# Shaping an antibody against an SbtR-like domain

The starting design is an antibody Fv, modelled against the SbtR-like C-terminal domain-containing protein, a transcriptional regulator.

Target: MAEPAEPAVVRLRAALRTFAEIQYDSARHHGGELAALLHSGEHVDRARQRLREFVENLIAEAAQDGDLRDDVAAGELAGYCLHALTAAGTVDSHDAVHRLVAVTLAGLGTPAPPP

Starting design: VH: QVQLQESGPGLVAPSQSLSITCTVSGFSLSFSRVNWVRQPPGKGLEWLGMIRHDGNTEYNSALKSRLSISKDNSKSQVFLKMNSLHTDDTARYYCARPKHAGFAYWGQGTTVTVSS VL: DIVLTQSPASLSASVGETVTITCRASGNIKRKLAWYQQKQGKSPQLLVYYASYLLDGVPSRFSGSGSGTQYSLKINSLQPDDFGSYYCQHSYSLPTFGGGTKLEIK

Heavy-chain residues carry H:, light-chain residues L:, and target residues no prefix. Numbering runs sequentially along each chain, not by an antibody scheme. All structures and binding changes here are computed, not measured in a laboratory.

The heavy chain faces an acidic stretch, with H:H100 and H:A101 at D65 and D67, and H:F31, H:R33 and H:H53 around D70 and D71. The light chain pairs L:K32 with E61 and D65, while L:R31, L:Y50 and L:Y53 line the target's N-terminal segment.

## Variant 1

Q: Is H:S28D/L:Y53D a favourable change for binding?

A: No, it is predicted to be highly unfavourable. H:S28 only grazes P113, whereas L:Y53 in CDR-L2 rests against P7. The variant cannot be placed reliably. Losing the ring, or adding negative charge near an acidic surface, could be responsible.

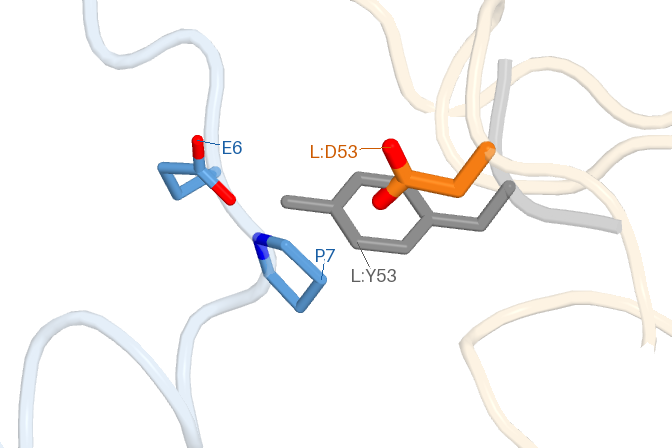
L:Y53D beside E6 and P7, with the old side chain gray, the new one orange and target residues blue. Here and below, any dashes link polar atoms that lie close in one sampled model; the discussion ignores those that don't recur across predictions.

## Variant 2

Q: How does H:F27L/H:S30A affect affinity?

A: There is no discernible predicted effect. In CDR-H1, H:L27 skims P113 as the phenylalanine does, and also T110, while position H:30 still brushes D71. Such marginal contacts probably contribute little, and the starting design stays.

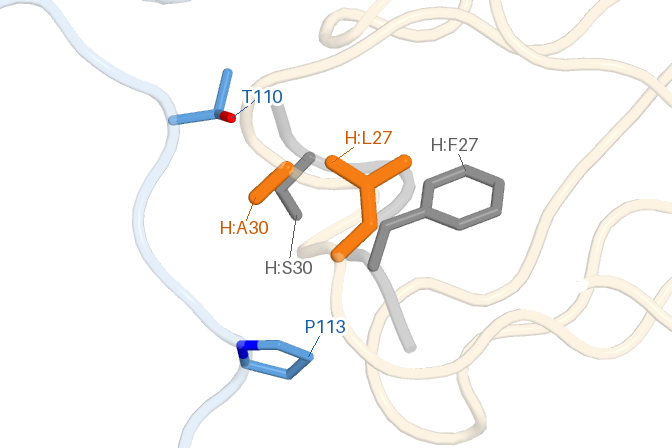
H:F27L/H:S30A with T110 and P113.

## Variant 3

Q: Is H:A101V/L:Y53A expected to increase affinity?

A: No, a large decrease is expected. H:A101 in CDR-H3 nestles against D65, their backbones hydrogen-bonded. No dependable binding pose survives the swaps. Branched valine may crowd that close approach, and alanine at L:53 offers P7 little surface.

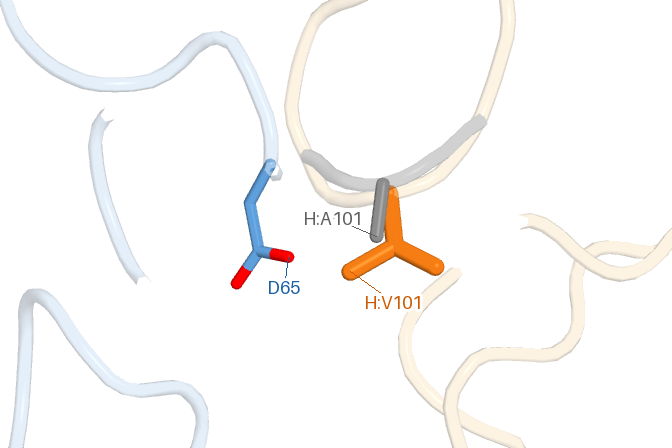
H:A101V beside D65.

## Variant 4

Q: Does H:G26R/L:R31H make a better or a worse binder?

A: Neither; the prediction stays comparable. Position H:26 still only grazes P113. In CDR-L1, L:H31 keeps the contact with A5 but hydrogen-bonds to the backbone of P4 instead of A5, and H:F31 picks up T110. These look like even trades, and neither swap is kept.

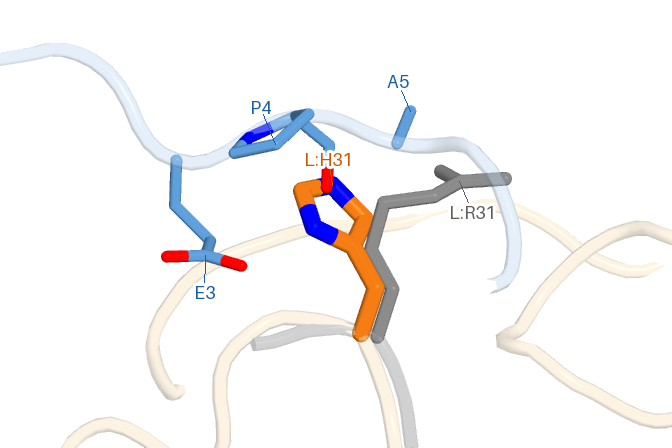
L:R31H with E3, P4 and A5.

## Variant 5

Q: Would H:R97H/L:Y92H be favourable for binding?

A: It is predicted to be neutral and is set aside. In the CDR3 loops, H:97 loses a faint touch on T110 and L:92 keeps one on Q64. L:Y53 gains a hydrogen bond to E6, without evident benefit.

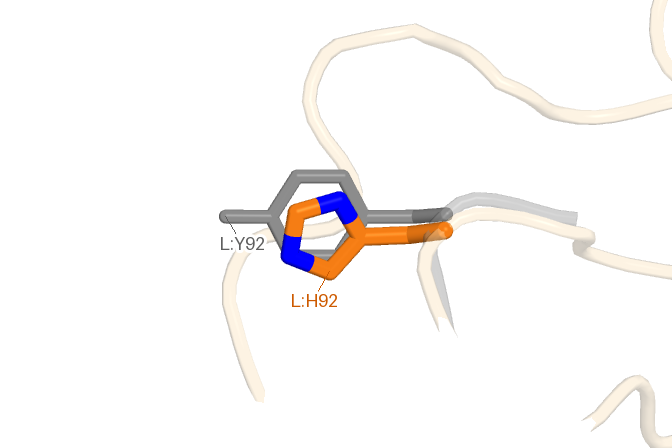
L:Y92H, with no target residue near enough to draw.

## Variant 6

Q: What does H:F31I/H:S32R/H:P98A/L:K30R do to affinity?

A: Predicted affinity increases, making this the best design so far. H:S32 has no lasting contact, but H:R32 hydrogen-bonds to the backbone of G66, L68 and G109. Arginine's long reach and multiple donors suit exposed carbonyls. H:I31 keeps D71, gives up P111 and adds a backbone bond with D70, while H:H53 loses its bond to D70's side chain. H:A98 and L:R30 remain marginal. The H:32 arginine is a plausible cause, but all four swaps arrive, and carry forward, together.

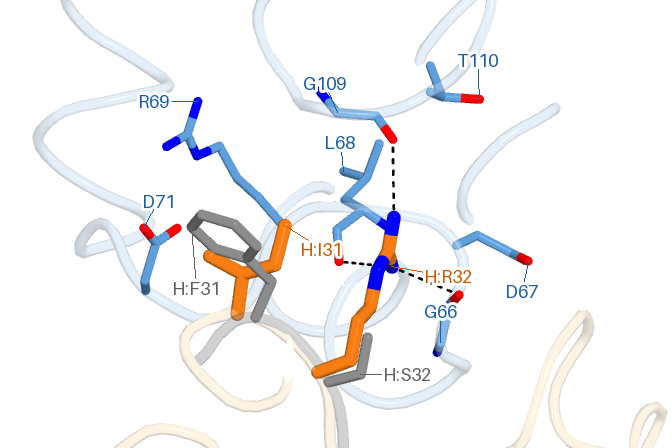
H:F31I/H:S32R with G66, L68, D71, G109 and their neighbours.

## Variant 7

Q: Should we expect H:A101K/L:S91A to raise affinity?

A: No, we should expect a steep fall. H:A101 sits tight against D65 and L:S91 brushes Q64, but the variant has no credible placement. Although lysine complements aspartate in charge, it may, like valine, be too large here.

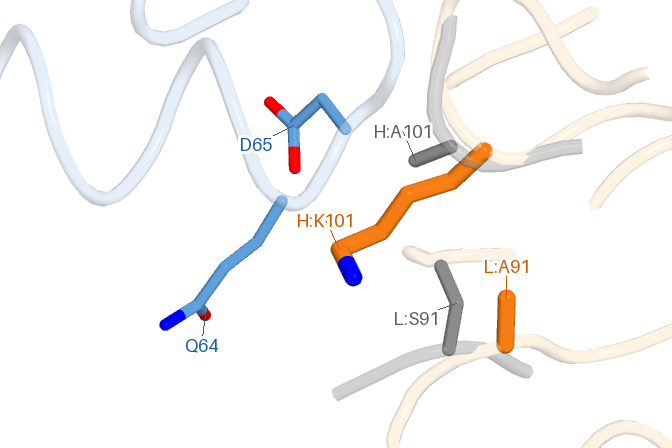
H:A101K/L:S91A with Q64 and D65.

## Variant 8

Q: Is the binder better or worse with H:R33V/H:H100D/L:Y50L/L:S91N?

A: It is predicted to be much worse, with no trustworthy pose. The swaps remove H:R33's salt bridge to D70 and the L:Y50 ring that lies along A5, E6 and P7. They also put an acid where H:H100 hydrogen-bonds to D67, inviting repulsion. L:S91 is peripheral, but the blame cannot be apportioned.

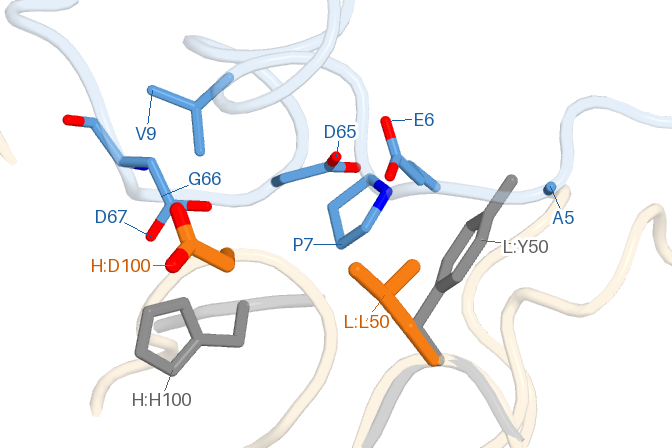
L:Y50L/H:H100D laid onto the earlier design's pose, with A5, E6, P7, D65 and D67.

## Variant 9

Q: Could you say whether L:R30F/L:R31G favours binding?

A: By prediction it neither helps nor harms, and it is not kept. Both arginines skim the target's N-terminus, and their replacements only brush A5. L:N28 loses its bond to E3, and L:Y50 exchanges bonds to the P4 and E6 backbone for one to D65. Meanwhile L:Y49 meets P7 and H:R97 bonds to G66's backbone, perhaps compensating.

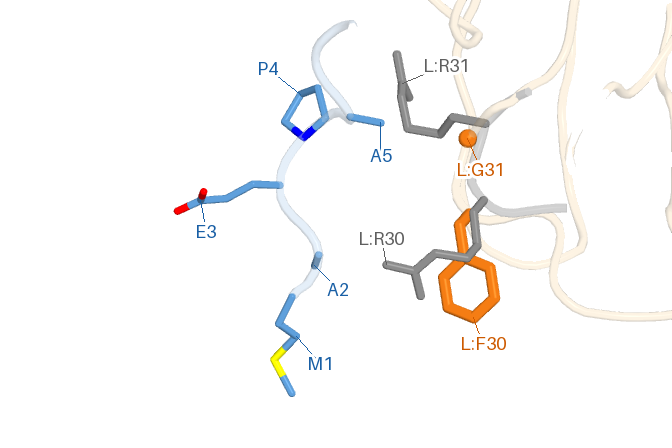
L:R30F/L:R31G with target residues M1 through A5.

## Variant 10

Q: How does affinity respond to H:R32Y/H:K99I/H:A101E/L:Y53H?

A: Predicted affinity drops sharply, and the pose becomes uncertain. Tyrosine is unlikely to reproduce H:R32's bonds to the target backbone, and glutamate at H:101 brings bulk and like charge to D65. H:K99's light contact with D65 through D67 and L:Y53's contact with P7 are also at stake, so no single cause stands out.

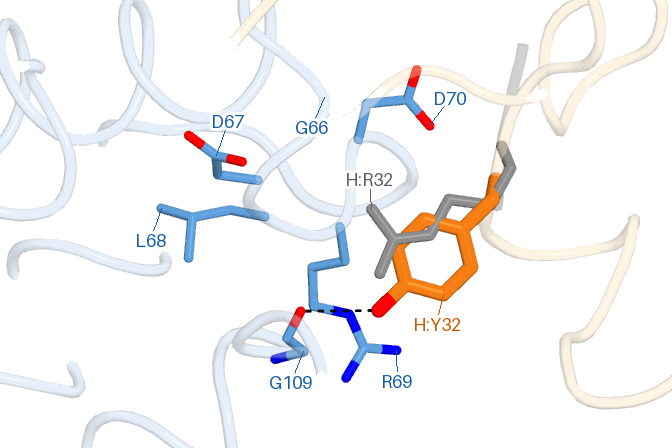
H:R32Y with G66, L68, G109 and nearby residues.

## Variant 11

Q: Is H:I31F/L:S93T expected to strengthen binding?

A: No change is expected, so neither swap stays. H:F31 retains both the D70 backbone bond and the contact with D71, L:93 remains off the target, and H:R32 adds a bond to T110. Isoleucine itself therefore seems unnecessary for the earlier gain.

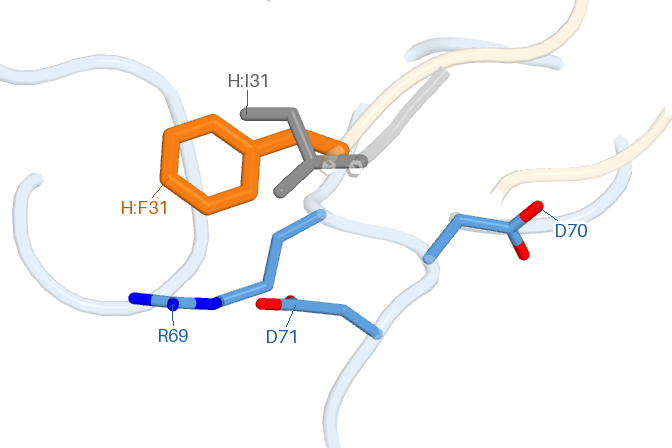
H:I31F with R69, D70 and D71.

## Variant 12

Q: Does H:R52Y/L:I29V leave us a better or a worse binder?

A: A better one in the prediction, and it becomes the best design so far. Neither position, in CDR-H2 and CDR-L1 respectively, holds a steady target contact before or after. The contacts do not explain this gain; an effect on loop shape is only a possibility.

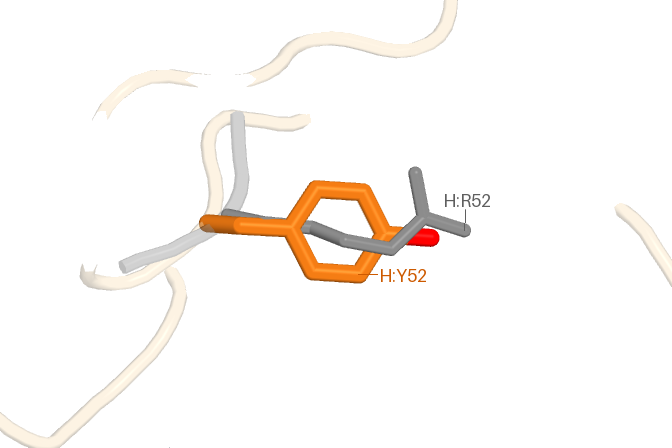
H:R52Y, with no target residue close enough to show.

## Variant 13

Q: Is H:R33H/H:A98K/L:R31K/L:K32N favourable for binding?

A: No, it is computed to be strongly unfavourable, with no convincing pose. H:R33 forms a salt bridge with D70, and L:K32 with E61 and D65. Their shorter, largely uncharged replacements probably cannot do so. H:A98 and L:R31 make only glancing contacts, though lysine at H:98 could add crowding.

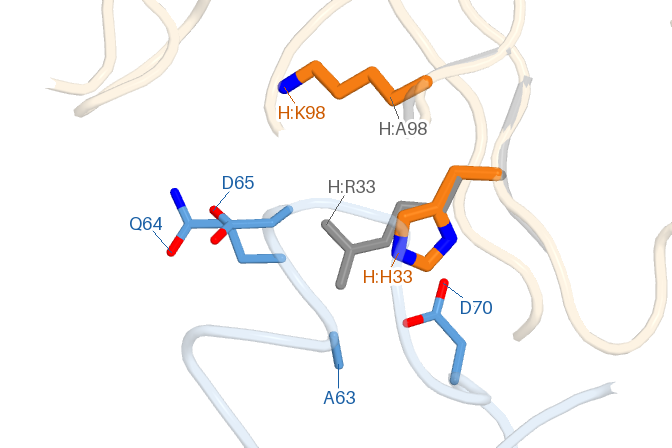
H:R33H/H:A98K laid onto the earlier design's pose, with A63, Q64, D65 and D70.

## Variant 14

Q: What is the effect of H:I31F/H:H53F on affinity?

A: Predicted affinity decreases. H:F31 keeps its contacts and adds R69. In CDR-H2, H:F53 still leans on D70 and D71 but cannot make histidine's hydrogen bond to the D70 backbone. Since H:I31F is tolerated in variant 11, losing the polar ring is the likelier cause.

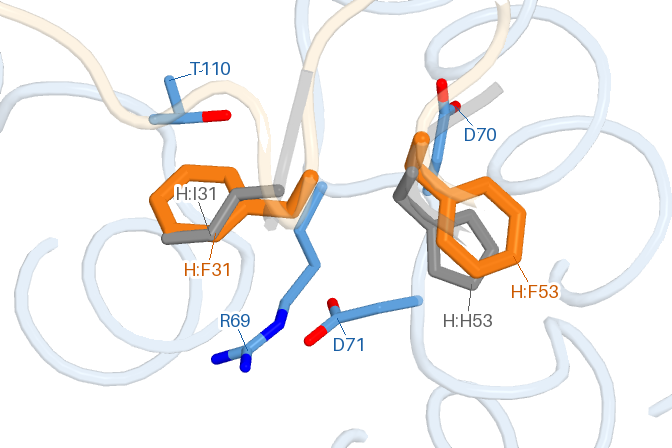
H:I31F/H:H53F with R69, D70, D71 and T110.

## Variant 15

Q: Do we expect higher affinity from H:H100L/H:G102A?

A: Yes, an increase is expected, and this is now the best design so far. H:L100 gives up histidine's side-chain bond to D67, keeps the backbone bonds with D65 and D67, and settles against P7 and D67. Leucine's nonpolar surface suits proline. H:R32 also gains contact with L68, and L:Y53 bonds to A5's backbone. H:102 stays off the target, although alanine might stiffen the loop, so the credit remains undivided.

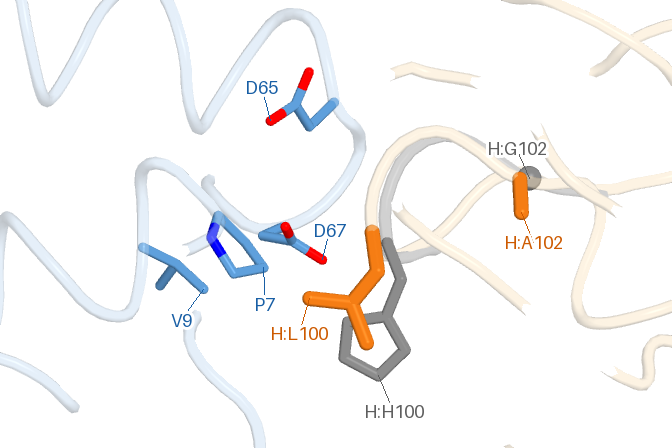
H:H100L/H:G102A with P7, V9, D65 and D67.

## Variant 16

Q: Would H:I31L/H:R32G/L:K32Q/L:Y50F improve or worsen the binder?

A: It would be far worse, by prediction, and its placement is unreliable. Gone are the H:R32 side chain that grips G66 and L68, the L:K32 charge facing E61 and D65, and the L:Y50 hydroxyl available to the P4 and E6 backbone. The side chain at H:31, against R69 and D71, changes shape too. Several losses may add up.

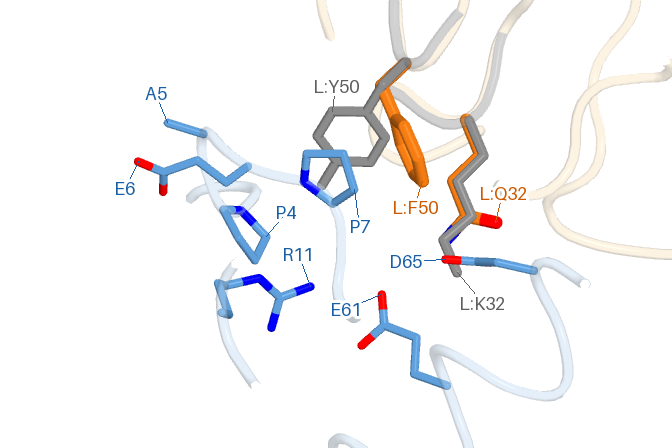
L:Y50F/L:K32Q laid onto the earlier design's pose, with P4, E6, P7, E61 and D65.

## Variant 17

Q: Does H:S30F/H:A104L count as a favourable change?

A: The prediction is neutral, and the swaps are dropped. Position H:30 still just grazes D71, and H:104 remains away from the target. H:R32's packing with L68 and H:L100's with P7 disappear without clear cost, so neither seems decisive alone.

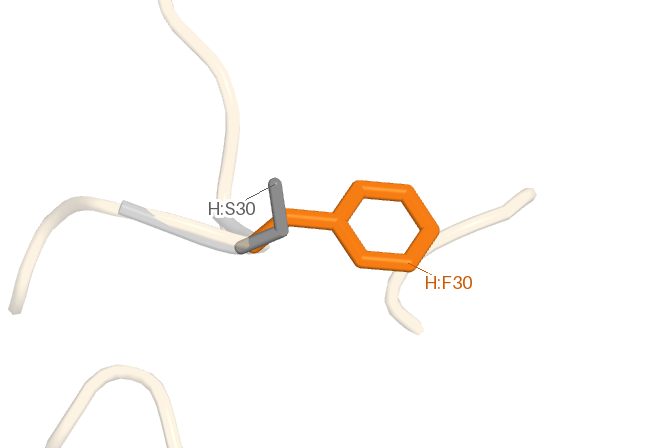
H:S30F, with no target residue near enough to draw.

## What this target wants

The best design overall is variant 15, carrying H:F31I/H:S32R/H:R52Y/H:P98A/H:H100L/H:G102A and L:I29V/L:K30R. It is predicted to bind far better than the start, with moderate confidence in its interface.

Final design: VH: QVQLQESGPGLVAPSQSLSITCTVSGFSLSIRRVNWVRQPPGKGLEWLGMIYHDGNTEYNSALKSRLSISKDNSKSQVFLKMNSLHTDDTARYYCARAKLAAFAYWGQGTTVTVSS VL: DIVLTQSPASLSASVGETVTITCRASGNVRRKLAWYQQKQGKSPQLLVYYASYLLDGVPSRFSGSGSGTQYSLKINSLQPDDFGSYYCQHSYSLPTFGGGTKLEIK

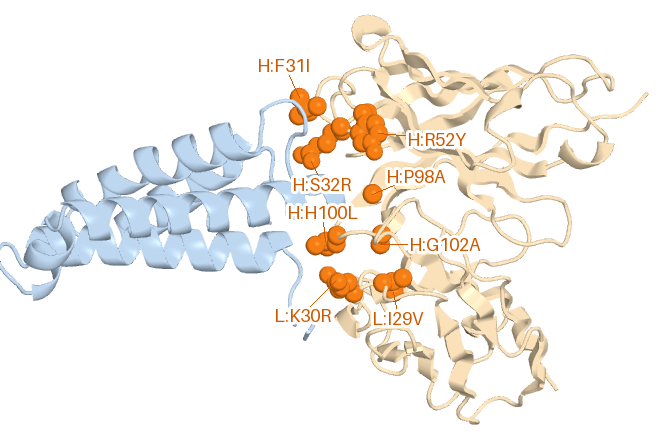
The whole final complex, with the target pale blue, the binder pale orange and side chains that differ from the start as orange spheres.

The predictions favour positive side chains along the target's acidic stretch: H:R33 at D70, L:K32 at E61 and D65, and H:R32 reaching the G66 and L68 backbone. CDR-H3 approaches D65 and D67 through its own backbone, with nonpolar leucine at H:100 and small alanine at H:101. Tyrosines at L:50 and L:53 supply rings and hydrogen bonds for P4 through P7. Beside D70 and D71, H:31 accepts isoleucine or phenylalanine, while H:53 appears to prefer polar histidine, although its hydrogen bond is absent from the final model.

Edge positions such as H:30, L:30 and L:31 look permissive. The predictions argue against enlarging H:101, removing the salt bridges, replacing the CDR-L2 tyrosines or adding acids near the target's own, though each warning comes from swaps made in combination.